The target is a DUF2958 domain-containing protein from Actinomycetota.

Target sequence: MQALMTEEIAKGLPALYAQDGADDPTVFVHYFSCVSGWDWWLTEYDPATGEAFGLVRGLAEEWGYFSIPEMEGLNRSKGFGAIERGERFSPAPASRIEGR

Starting minibinder sequence: SEAERLFREGDERVARGEIADEVFAGLVSIANGYRMLLLSIDPGAPEYARLRDEYLDLIREYQPRAKLHRRLKREALEAQ

Predicted structure:
């Protein structure tokens, strides 16, 4: 089953709060669920806890925190990759994504 | 609801100059729980519409509290 976070990816990510105050923070990782149409775009990450901050688009679109371990837990519970990490996603400014 | 109680408690603590980290962490955990539940159940299940509505109500109040909490945490880190 695909890992939603790896040490290699985590090394390149800003810490929590590091992009607070940025006019247009950079999104580094994209997660999605084809079944539900939900998307998560990660801008900040804490490797100690697995907590992330970013844009969440599902039933609403909001900036918020989400848990990579909990998302991996959902995949384990389902027995397949219900949530996937976009392997072709390249870092992009949030303005290219928000509201679109 | 518990989300509404946590929002009121968080606002009261901030107004008194208290750190709201534990209260806000509770709100984050509740929001995460709703997302995982909504992703795990059939949209046609009888409880889905209620959980969806509760989540949407939570999210309306979540955003301004997240913005405030992030500003307070950033200011605290800058003061170290």
């Amino acid at each position: 089953m695909q890992a939603l976070m790896t040490e290699e990816i985590a090394k390149g990510l800003p810490a929590l709060y590091a992009q607070d105050g940025a006019d247009d923070p950079t999104v580094f990782v994209h997660y999605f669920s084809c079944v539900s149409g939900w998307d998560w775009w990660l801008t900040e990450y804490d490797p100690a806890t697995g907590e992330a901050f970013g844009l969440v688009r599902g039933l609403a679109e909001e900036w918020g925190y989400f848990s990579i371990p909990e998302m991996e837990g959902l995949n384990r519970s389902k027995g397949f990759g219900a949530i996937e990490r976009g392997e072709r996603f390249s870092p992009a400014p949030a303005s290219r994504i928000e509201g679109r | 609801s518990e989300a509404e109680r946590l929002f009121r408690e968080g606002d009261e603590r901030v107004a008194r100059g208290e750190i709201a980290d534990e209260v806000f962490a509770g709100l984050v955990s509740i929001a995460n729980g709703y997302r995982m539940l909504l992703l795990s159940i059939d949209p046609g299940a009888p409880e889905y519409a209620r959980l969806r509505d509760e989540y949407l109500d939570l999210i309306r109040e979540y955003q301004p509290r997240a913005k405030l909490h992030r500003r307070l945490k950033r200011e605290a880190l800058e003061a170290q």

All structures and effects on binding described here are computed, not measured.

The first variant carries R70K, in the binder's third helix. Arg70 rests against the target's Tyr17, Asp20, Phe53 and Tyr65, forms salt bridges with Asp20 and Glu44, and hydrogen-bonds to Tyr65. The R70K form is predicted to perform worse than the starting design, which remains the running best. Lysine keeps the packing and salt bridges but loses the hydrogen bond, suggesting that arginine's broad guanidinium group offers more than charge alone.

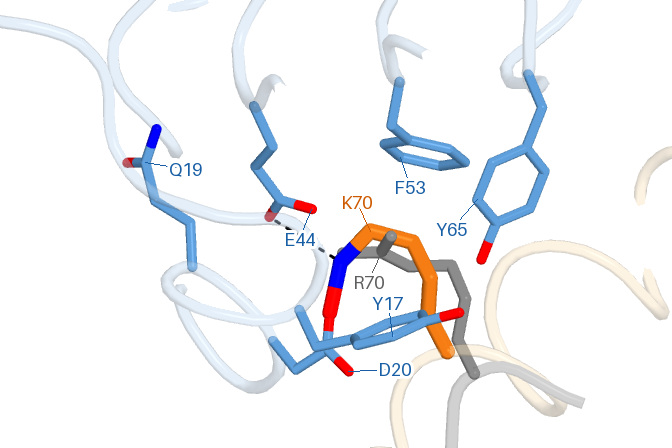
R70K is shown with the old side chain in gray, the new one in orange, and target residues including Tyr17, Asp20, Glu44 and Tyr65 in blue. In every panel, a dashed line is a polar contact in that particular model; the text follows the consensus of the predictions, so the two can differ.

R52A shortens a third-helix arginine that lies against the target's Leu59. This mutation raises predicted affinity and is carried forward. Ala52 only grazes Leu59, and other contacts fade: binder Leu38 with target Leu59, binder Tyr62 with target Gly64, and the hydrogen bond from binder Arg70 to target Tyr65. The contacts do not explain the gain.

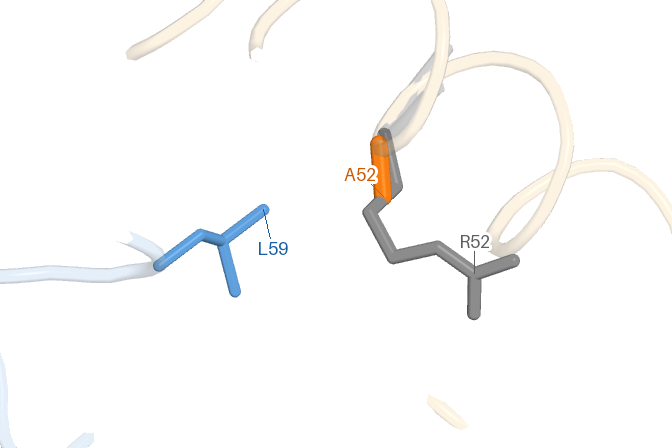
R52A is shown beside the target's Leu59.

R74H replaces a third-helix arginine that meets the target's Asp20 through packing, a salt bridge and a hydrogen bond to its backbone. The variant is expected to perform on par with the running best and is not kept. His74 retains only the packing, and binder Tyr62 loses its hydrogen bond to the backbone of target Tyr65. This particular salt bridge appears dispensable.

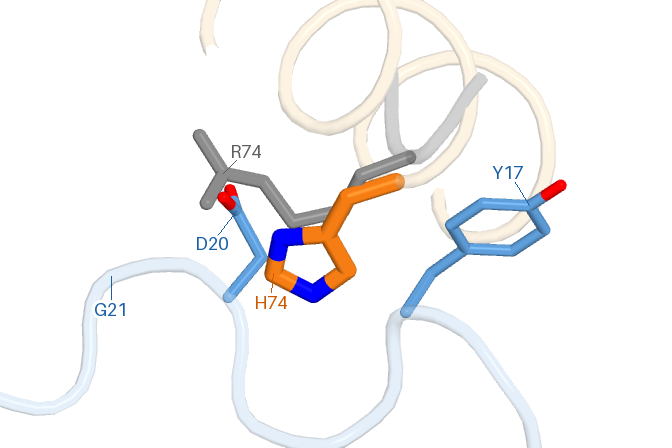
R74H is shown with the target's Tyr17, Asp20 and Gly21.

L38Y, in the second helix, alters a leucine that now just brushes the target's Trp38 and Leu59. Predicted binding worsens sharply. Tyrosine makes fuller contact with both residues, so added contact is no guarantee of improvement. Its larger ring or polar hydroxyl may be costly to accommodate on this nonpolar patch.

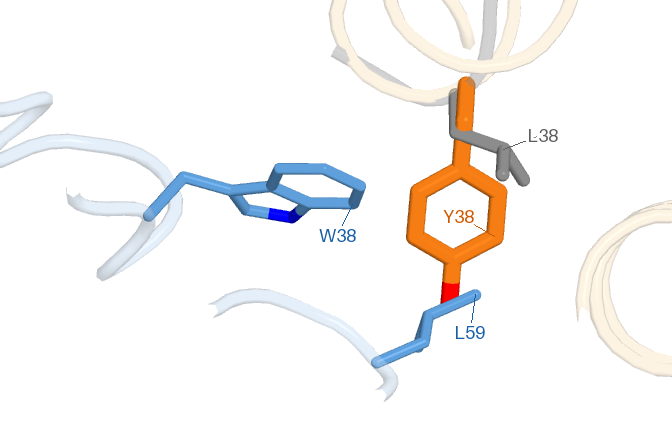
L38Y is shown next to the target's Trp38 and Leu59.

R70I returns to the binder arginine that pairs with the target's Asp20 and Glu44 amid aromatic rings. Against the target, the R70I form is predicted to perform far worse than the running best. Isoleucine still touches target Tyr17, Asp20 and Tyr65, but gives up Phe53 and the salt bridges. Since lysine incurs a smaller penalty, positive charge and reach probably both matter.

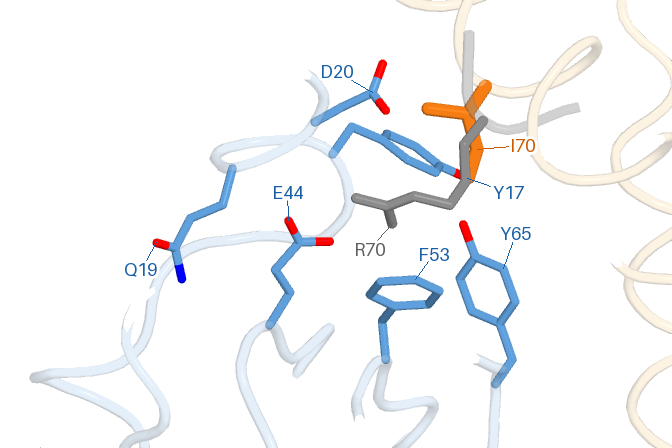
R70I is shown among the target's Tyr17, Asp20, Glu44, Phe53 and Tyr65.

F24Y/L56P/R74P changes second-helix Phe24 and third-helix Leu56 and Arg74, which contact the target's Tyr65, Leu59 and Asp20, respectively. Together the mutations greatly lower predicted affinity, and no reliable bound arrangement emerges. Proline lacks the backbone hydrogen-bond donor a helix needs, so disruption of the third helix is plausible, although no mutation is tested alone.

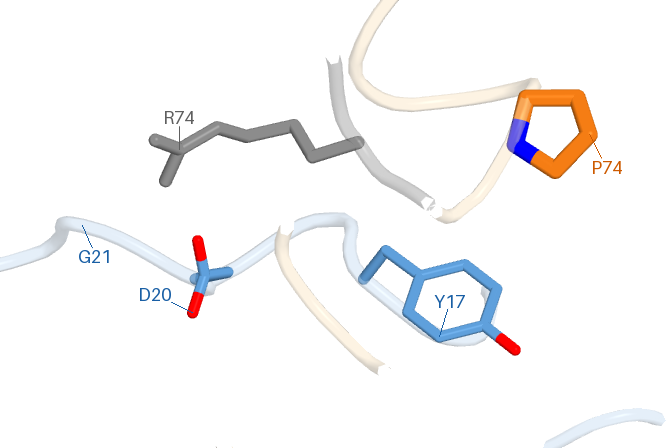
R74P is shown near target Tyr17, Asp20 and Gly21, with the variant superimposed on the earlier design's pose.

I59V trims a third-helix isoleucine that sits against the target's Glu62. In the prediction, this variant performs worse than the running best. Valine still touches Glu62, so no lost partner accounts for the result. With one carbon fewer, it may simply fill the space less snugly.

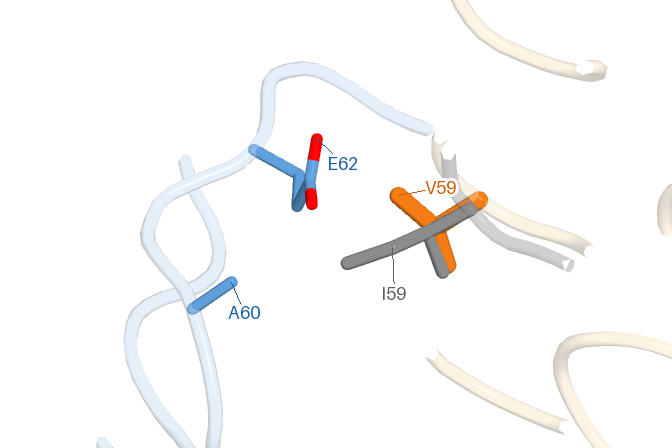
I59V is shown alongside the target's Ala60 and Glu62.

L77V falls late in the third helix, where leucine makes glancing contact with the target's Tyr17. Computed binding worsens greatly. Val77 has no lasting target contact, and binder Arg74 loses its hydrogen bond to the backbone of target Asp20, although binder Arg70 regains its bond to target Tyr65. These shifts seem small for such a penalty, and the poor helix-forming tendency of β-branched valine may contribute.

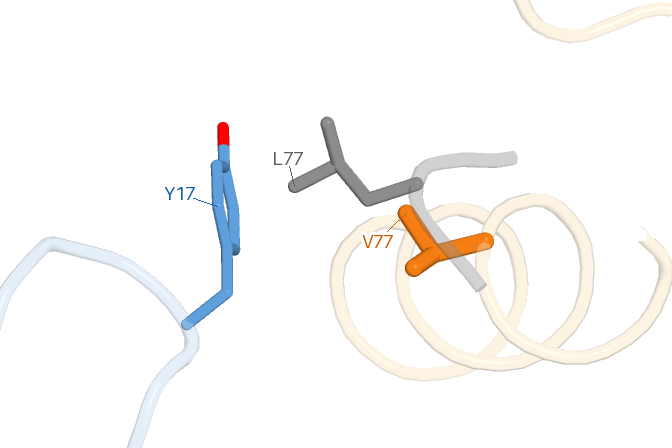
L77V is shown with the target's Tyr17.

A66Q lengthens a third-helix alanine that has no persistent contact with the target. The A66Q form is predicted to perform better than the running best, and the mutation joins R52A. Gln66 lies against target Phe53 and Tyr65 and hydrogen-bonds to the backbone of Trp63. Nearby, binder Gln63 trades packing against target Glu62 for a hydrogen bond, while binder Arg70 gains a hydrogen bond to target Tyr65 and binder Tyr62 loses its own. Glutamine probably helps by spanning a gap and bringing its amide to the target's main chain.

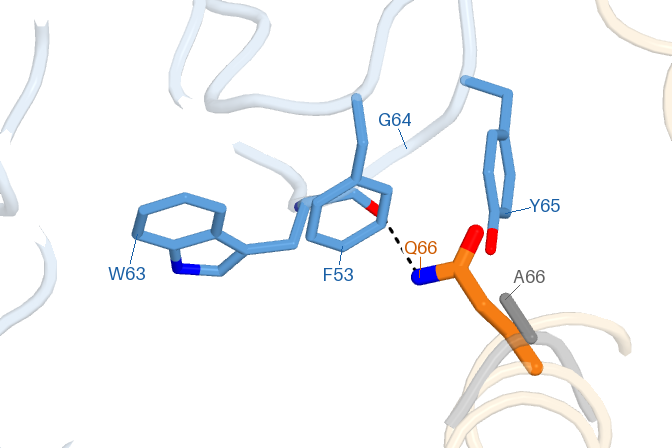
A66Q is shown with the target's Phe53, Trp63, Gly64 and Tyr65.

R35Y replaces a second-helix arginine that leans on the target's Trp38 and Val56, forms a salt bridge with Glu62 and hydrogen-bonds to the backbone of Tyr65. The mutation lowers modelled affinity. Tyrosine keeps target Trp38, reaches Phe66 and bonds to the backbone of Ser67, but arginine's other contacts disappear, as does the hydrogen bond from binder Gln63 to target Glu62. The new contacts apparently cannot repay the loss of these partners for the acidic side chain.

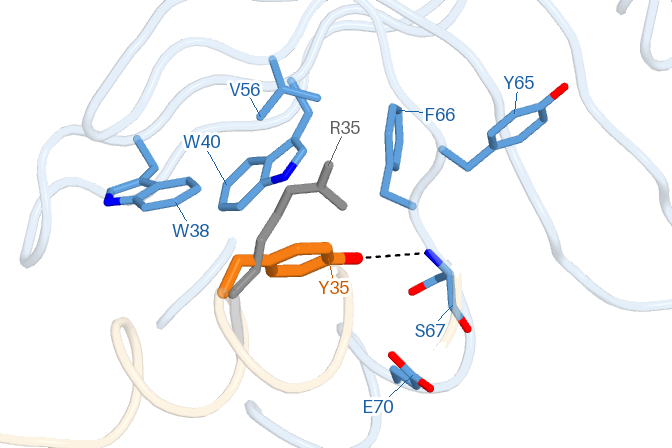
R35Y is shown amid target residues including Trp38, Val56, Tyr65, Phe66 and Ser67.

R35V/Y48M/Q66F changes that same arginine, along with third-helix Tyr48, which skims the target's Leu59, and Gln66, which contacts target Phe53, Trp63 and Tyr65. The variant is expected to perform far worse than the running best, and it cannot be placed on the target with confidence. Neither valine nor phenylalanine can supply the polar bonds of the side chain it replaces, a likely liability, but the individual effects cannot be separated.

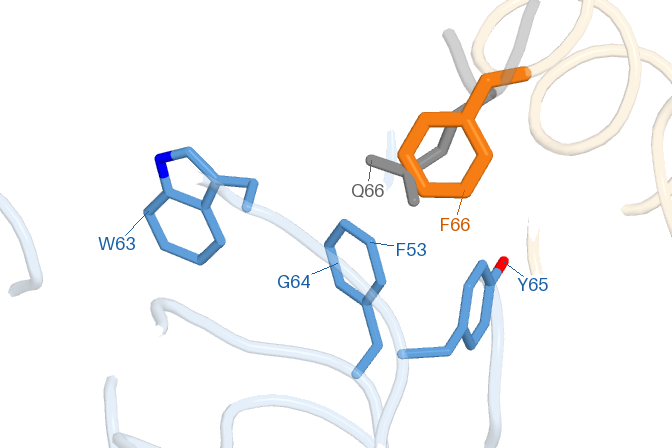
Q66F is shown near the target's Phe53, Trp63, Gly64 and Tyr65.

In R13A/F24M/P43E, the binder's first-helix Arg13 and loop residue Pro43 start without stable target contacts, whereas Phe24 rests on the target's Tyr65. With this combination, predicted binding worsens. Ala13 stays out of contact, Met24 lets go of Tyr65, and Glu43 only just reaches target Ser36. Lost aromatic packing is one possible cause, though the other mutations may share responsibility.

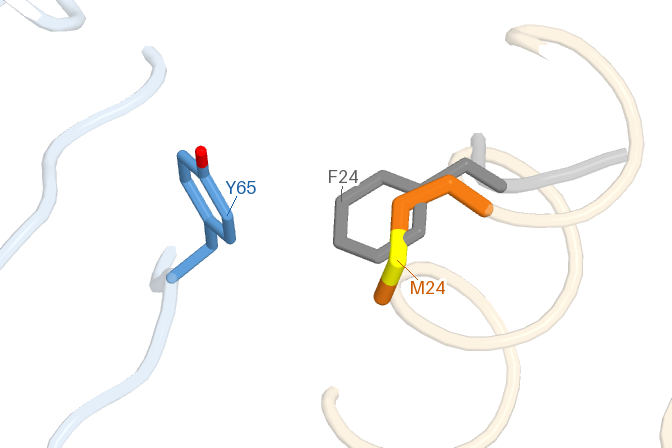
F24M is shown beside the target's Tyr65.

A31V/L37R/Y62L alters second-helix Ala31 and Leu37, neither in regular contact with the target, and third-helix Tyr62, which now lightly touches target Tyr65. This form is predicted to outperform the running best, and all three mutations are carried forward. None of the new side chains engages the target consistently, and binder Gln66 slips off target Phe53, so the contacts leave the gain unexplained. The set may act on the binder's own fold or surface.

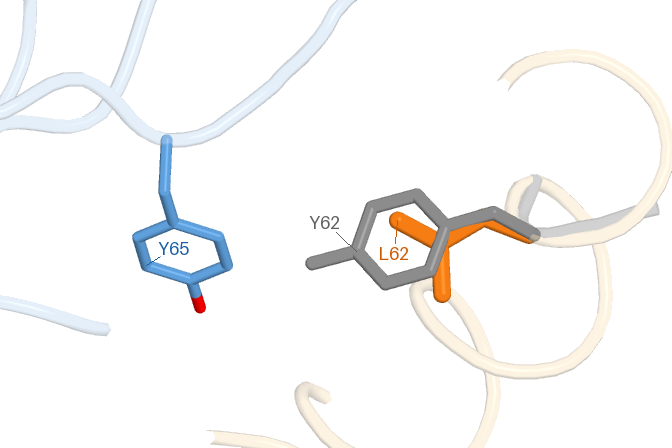
Y62L is shown with the target's Tyr65.

V28I/K73F/R74E changes second-helix Val28, which touches the target's Tyr65, and third-helix Lys73 and Arg74, which meet target Tyr17 and Asp20, respectively. The combination lowers predicted affinity. Ile28 and Phe73 keep their partners, but Glu74 puts a negative charge close to Asp20, and binder Leu77 loses contact with Tyr17. Given that histidine is tolerated at position 74, repulsion is a likelier cause than the missing salt bridge, though this variant does not isolate it.

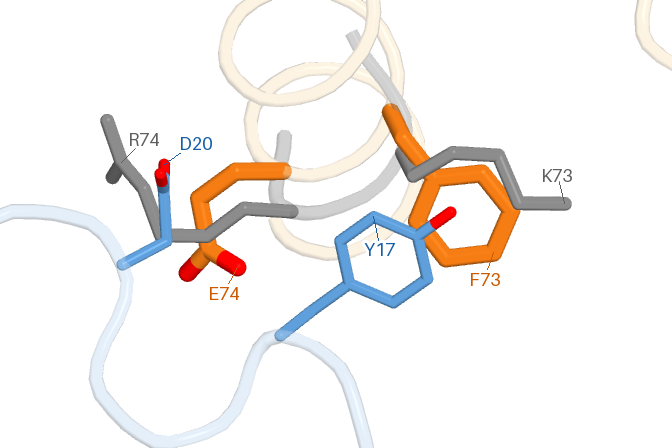
R74E and K73F are shown with the target's Tyr17 and Asp20.

L56M exchanges the third-helix leucine that sits against the target's Leu59. The variant is computed to perform on par with the running best, and leucine stays. Methionine keeps that contact and also reaches target Ala60, suggesting that either nonpolar side chain serves and the extra reach adds little.

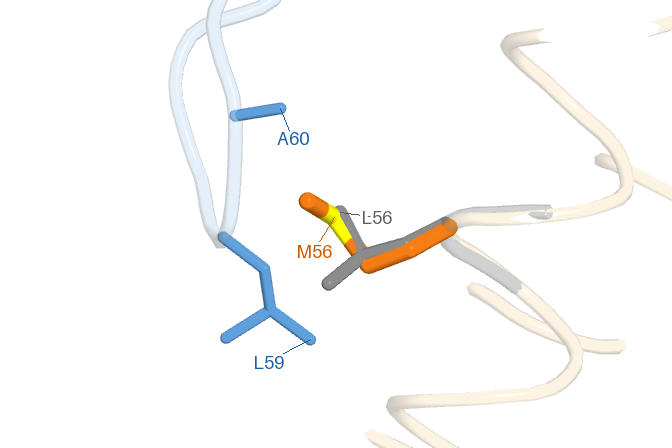
L56M is shown next to the target's Leu59 and Ala60.

Q66H/H69M/R70M lies wholly in the third helix. Gln66 contacts the target's Trp63 backbone and Tyr65, His69 grazes target Tyr17, and Arg70 bridges target Asp20 and Glu44. Here predicted binding worsens steeply. His66 meets target Phe53 and hydrogen-bonds to Tyr65, Met69 finds no regular partner, and Met70 keeps only packing against Tyr17 and Asp20. The binder's Gln63, Lys73 and Arg74 also lose contacts. The result is consistent with a need for positive charge at position 70, although all three mutations could contribute.

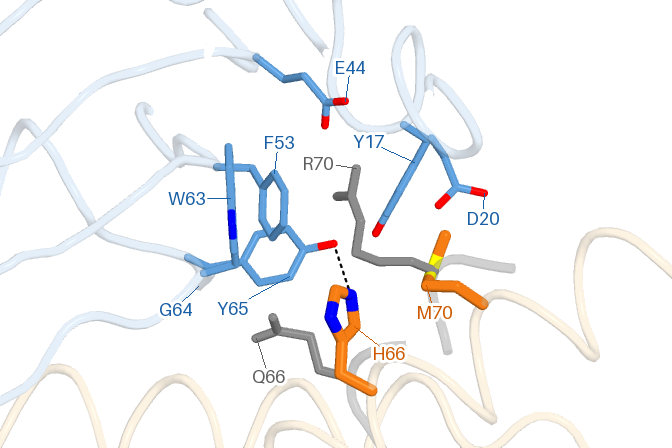
R70M and Q66H are shown among target residues including Tyr17, Asp20, Glu44, Phe53, Trp63 and Tyr65.

F24T/Q66V/R71Y changes binder Phe24 and Gln66, both lying against the target's Tyr65, and third-helix Arg71, which brushes target Asp20. This form is predicted to perform far worse than the running best. Thr24 loses Tyr65, Val66 keeps it, and Tyr71 remains marginal. The hydrogen bonds from binder positions 63 and 66 to the backbone of target Trp63 vanish, while binder Ser40 gains a backbone hydrogen bond to target Lys78. The losses, perhaps compounded by new β-branched residues in the helices, probably outweigh that gain.

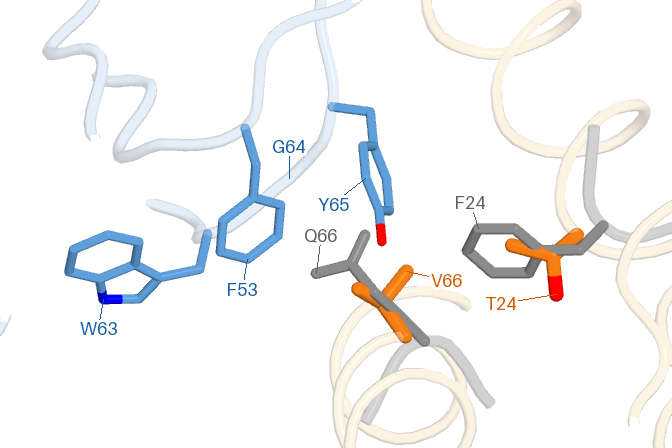
Q66V and F24T are shown with the target's Phe53, Trp63, Gly64 and Tyr65.

The best design overall carries A31V/L37R/R52A/Y62L/A66Q. It is predicted to bind far better than the starting design, with a confidently modelled interface.

Final sequence: SEAERLFREGDERVARGEIADEVFAGLVSIVNGYRMRLLSIDPGAPEYARLADEYLDLIRELQPRQKLHRRLKREALEAQ

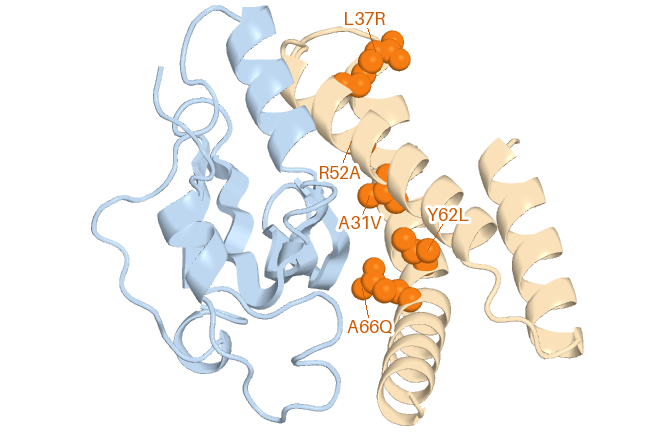
The final complex is shown with the target in pale blue, the binder in pale orange, and side chains that differ from the start as orange spheres.

Against this target, the predictions favor arginine where acidic and aromatic residues lie together: binder Arg70 at the target's Asp20, Glu44 and surrounding rings, and binder Arg35 at target Glu62 and Trp38. They also favor glutamine at binder position 66, which joins Gln63 in bonding to the backbone of target Trp63.

Packing surrounds these polar anchors. The binder's Phe24 and Val28 cover target Tyr65, its Met36 and Leu39 meet target Leu74, and its Leu38, Tyr55 and Leu56 gather around target Leu59. Binder position 56 accepts leucine or methionine, while isoleucine at 59 and leucine at 77 are preferred to valine. Alanine at 52 and the combination of Val31, Arg37 and Leu62 are favored despite making little direct contact.

The predictions discourage replacing either anchoring arginine or putting tyrosine at binder position 38. Less certainly, because the evidence comes from combined mutations, they also discourage proline within the third helix, loss of the aromatic ring at binder position 24, and a negative charge facing the target's Asp20.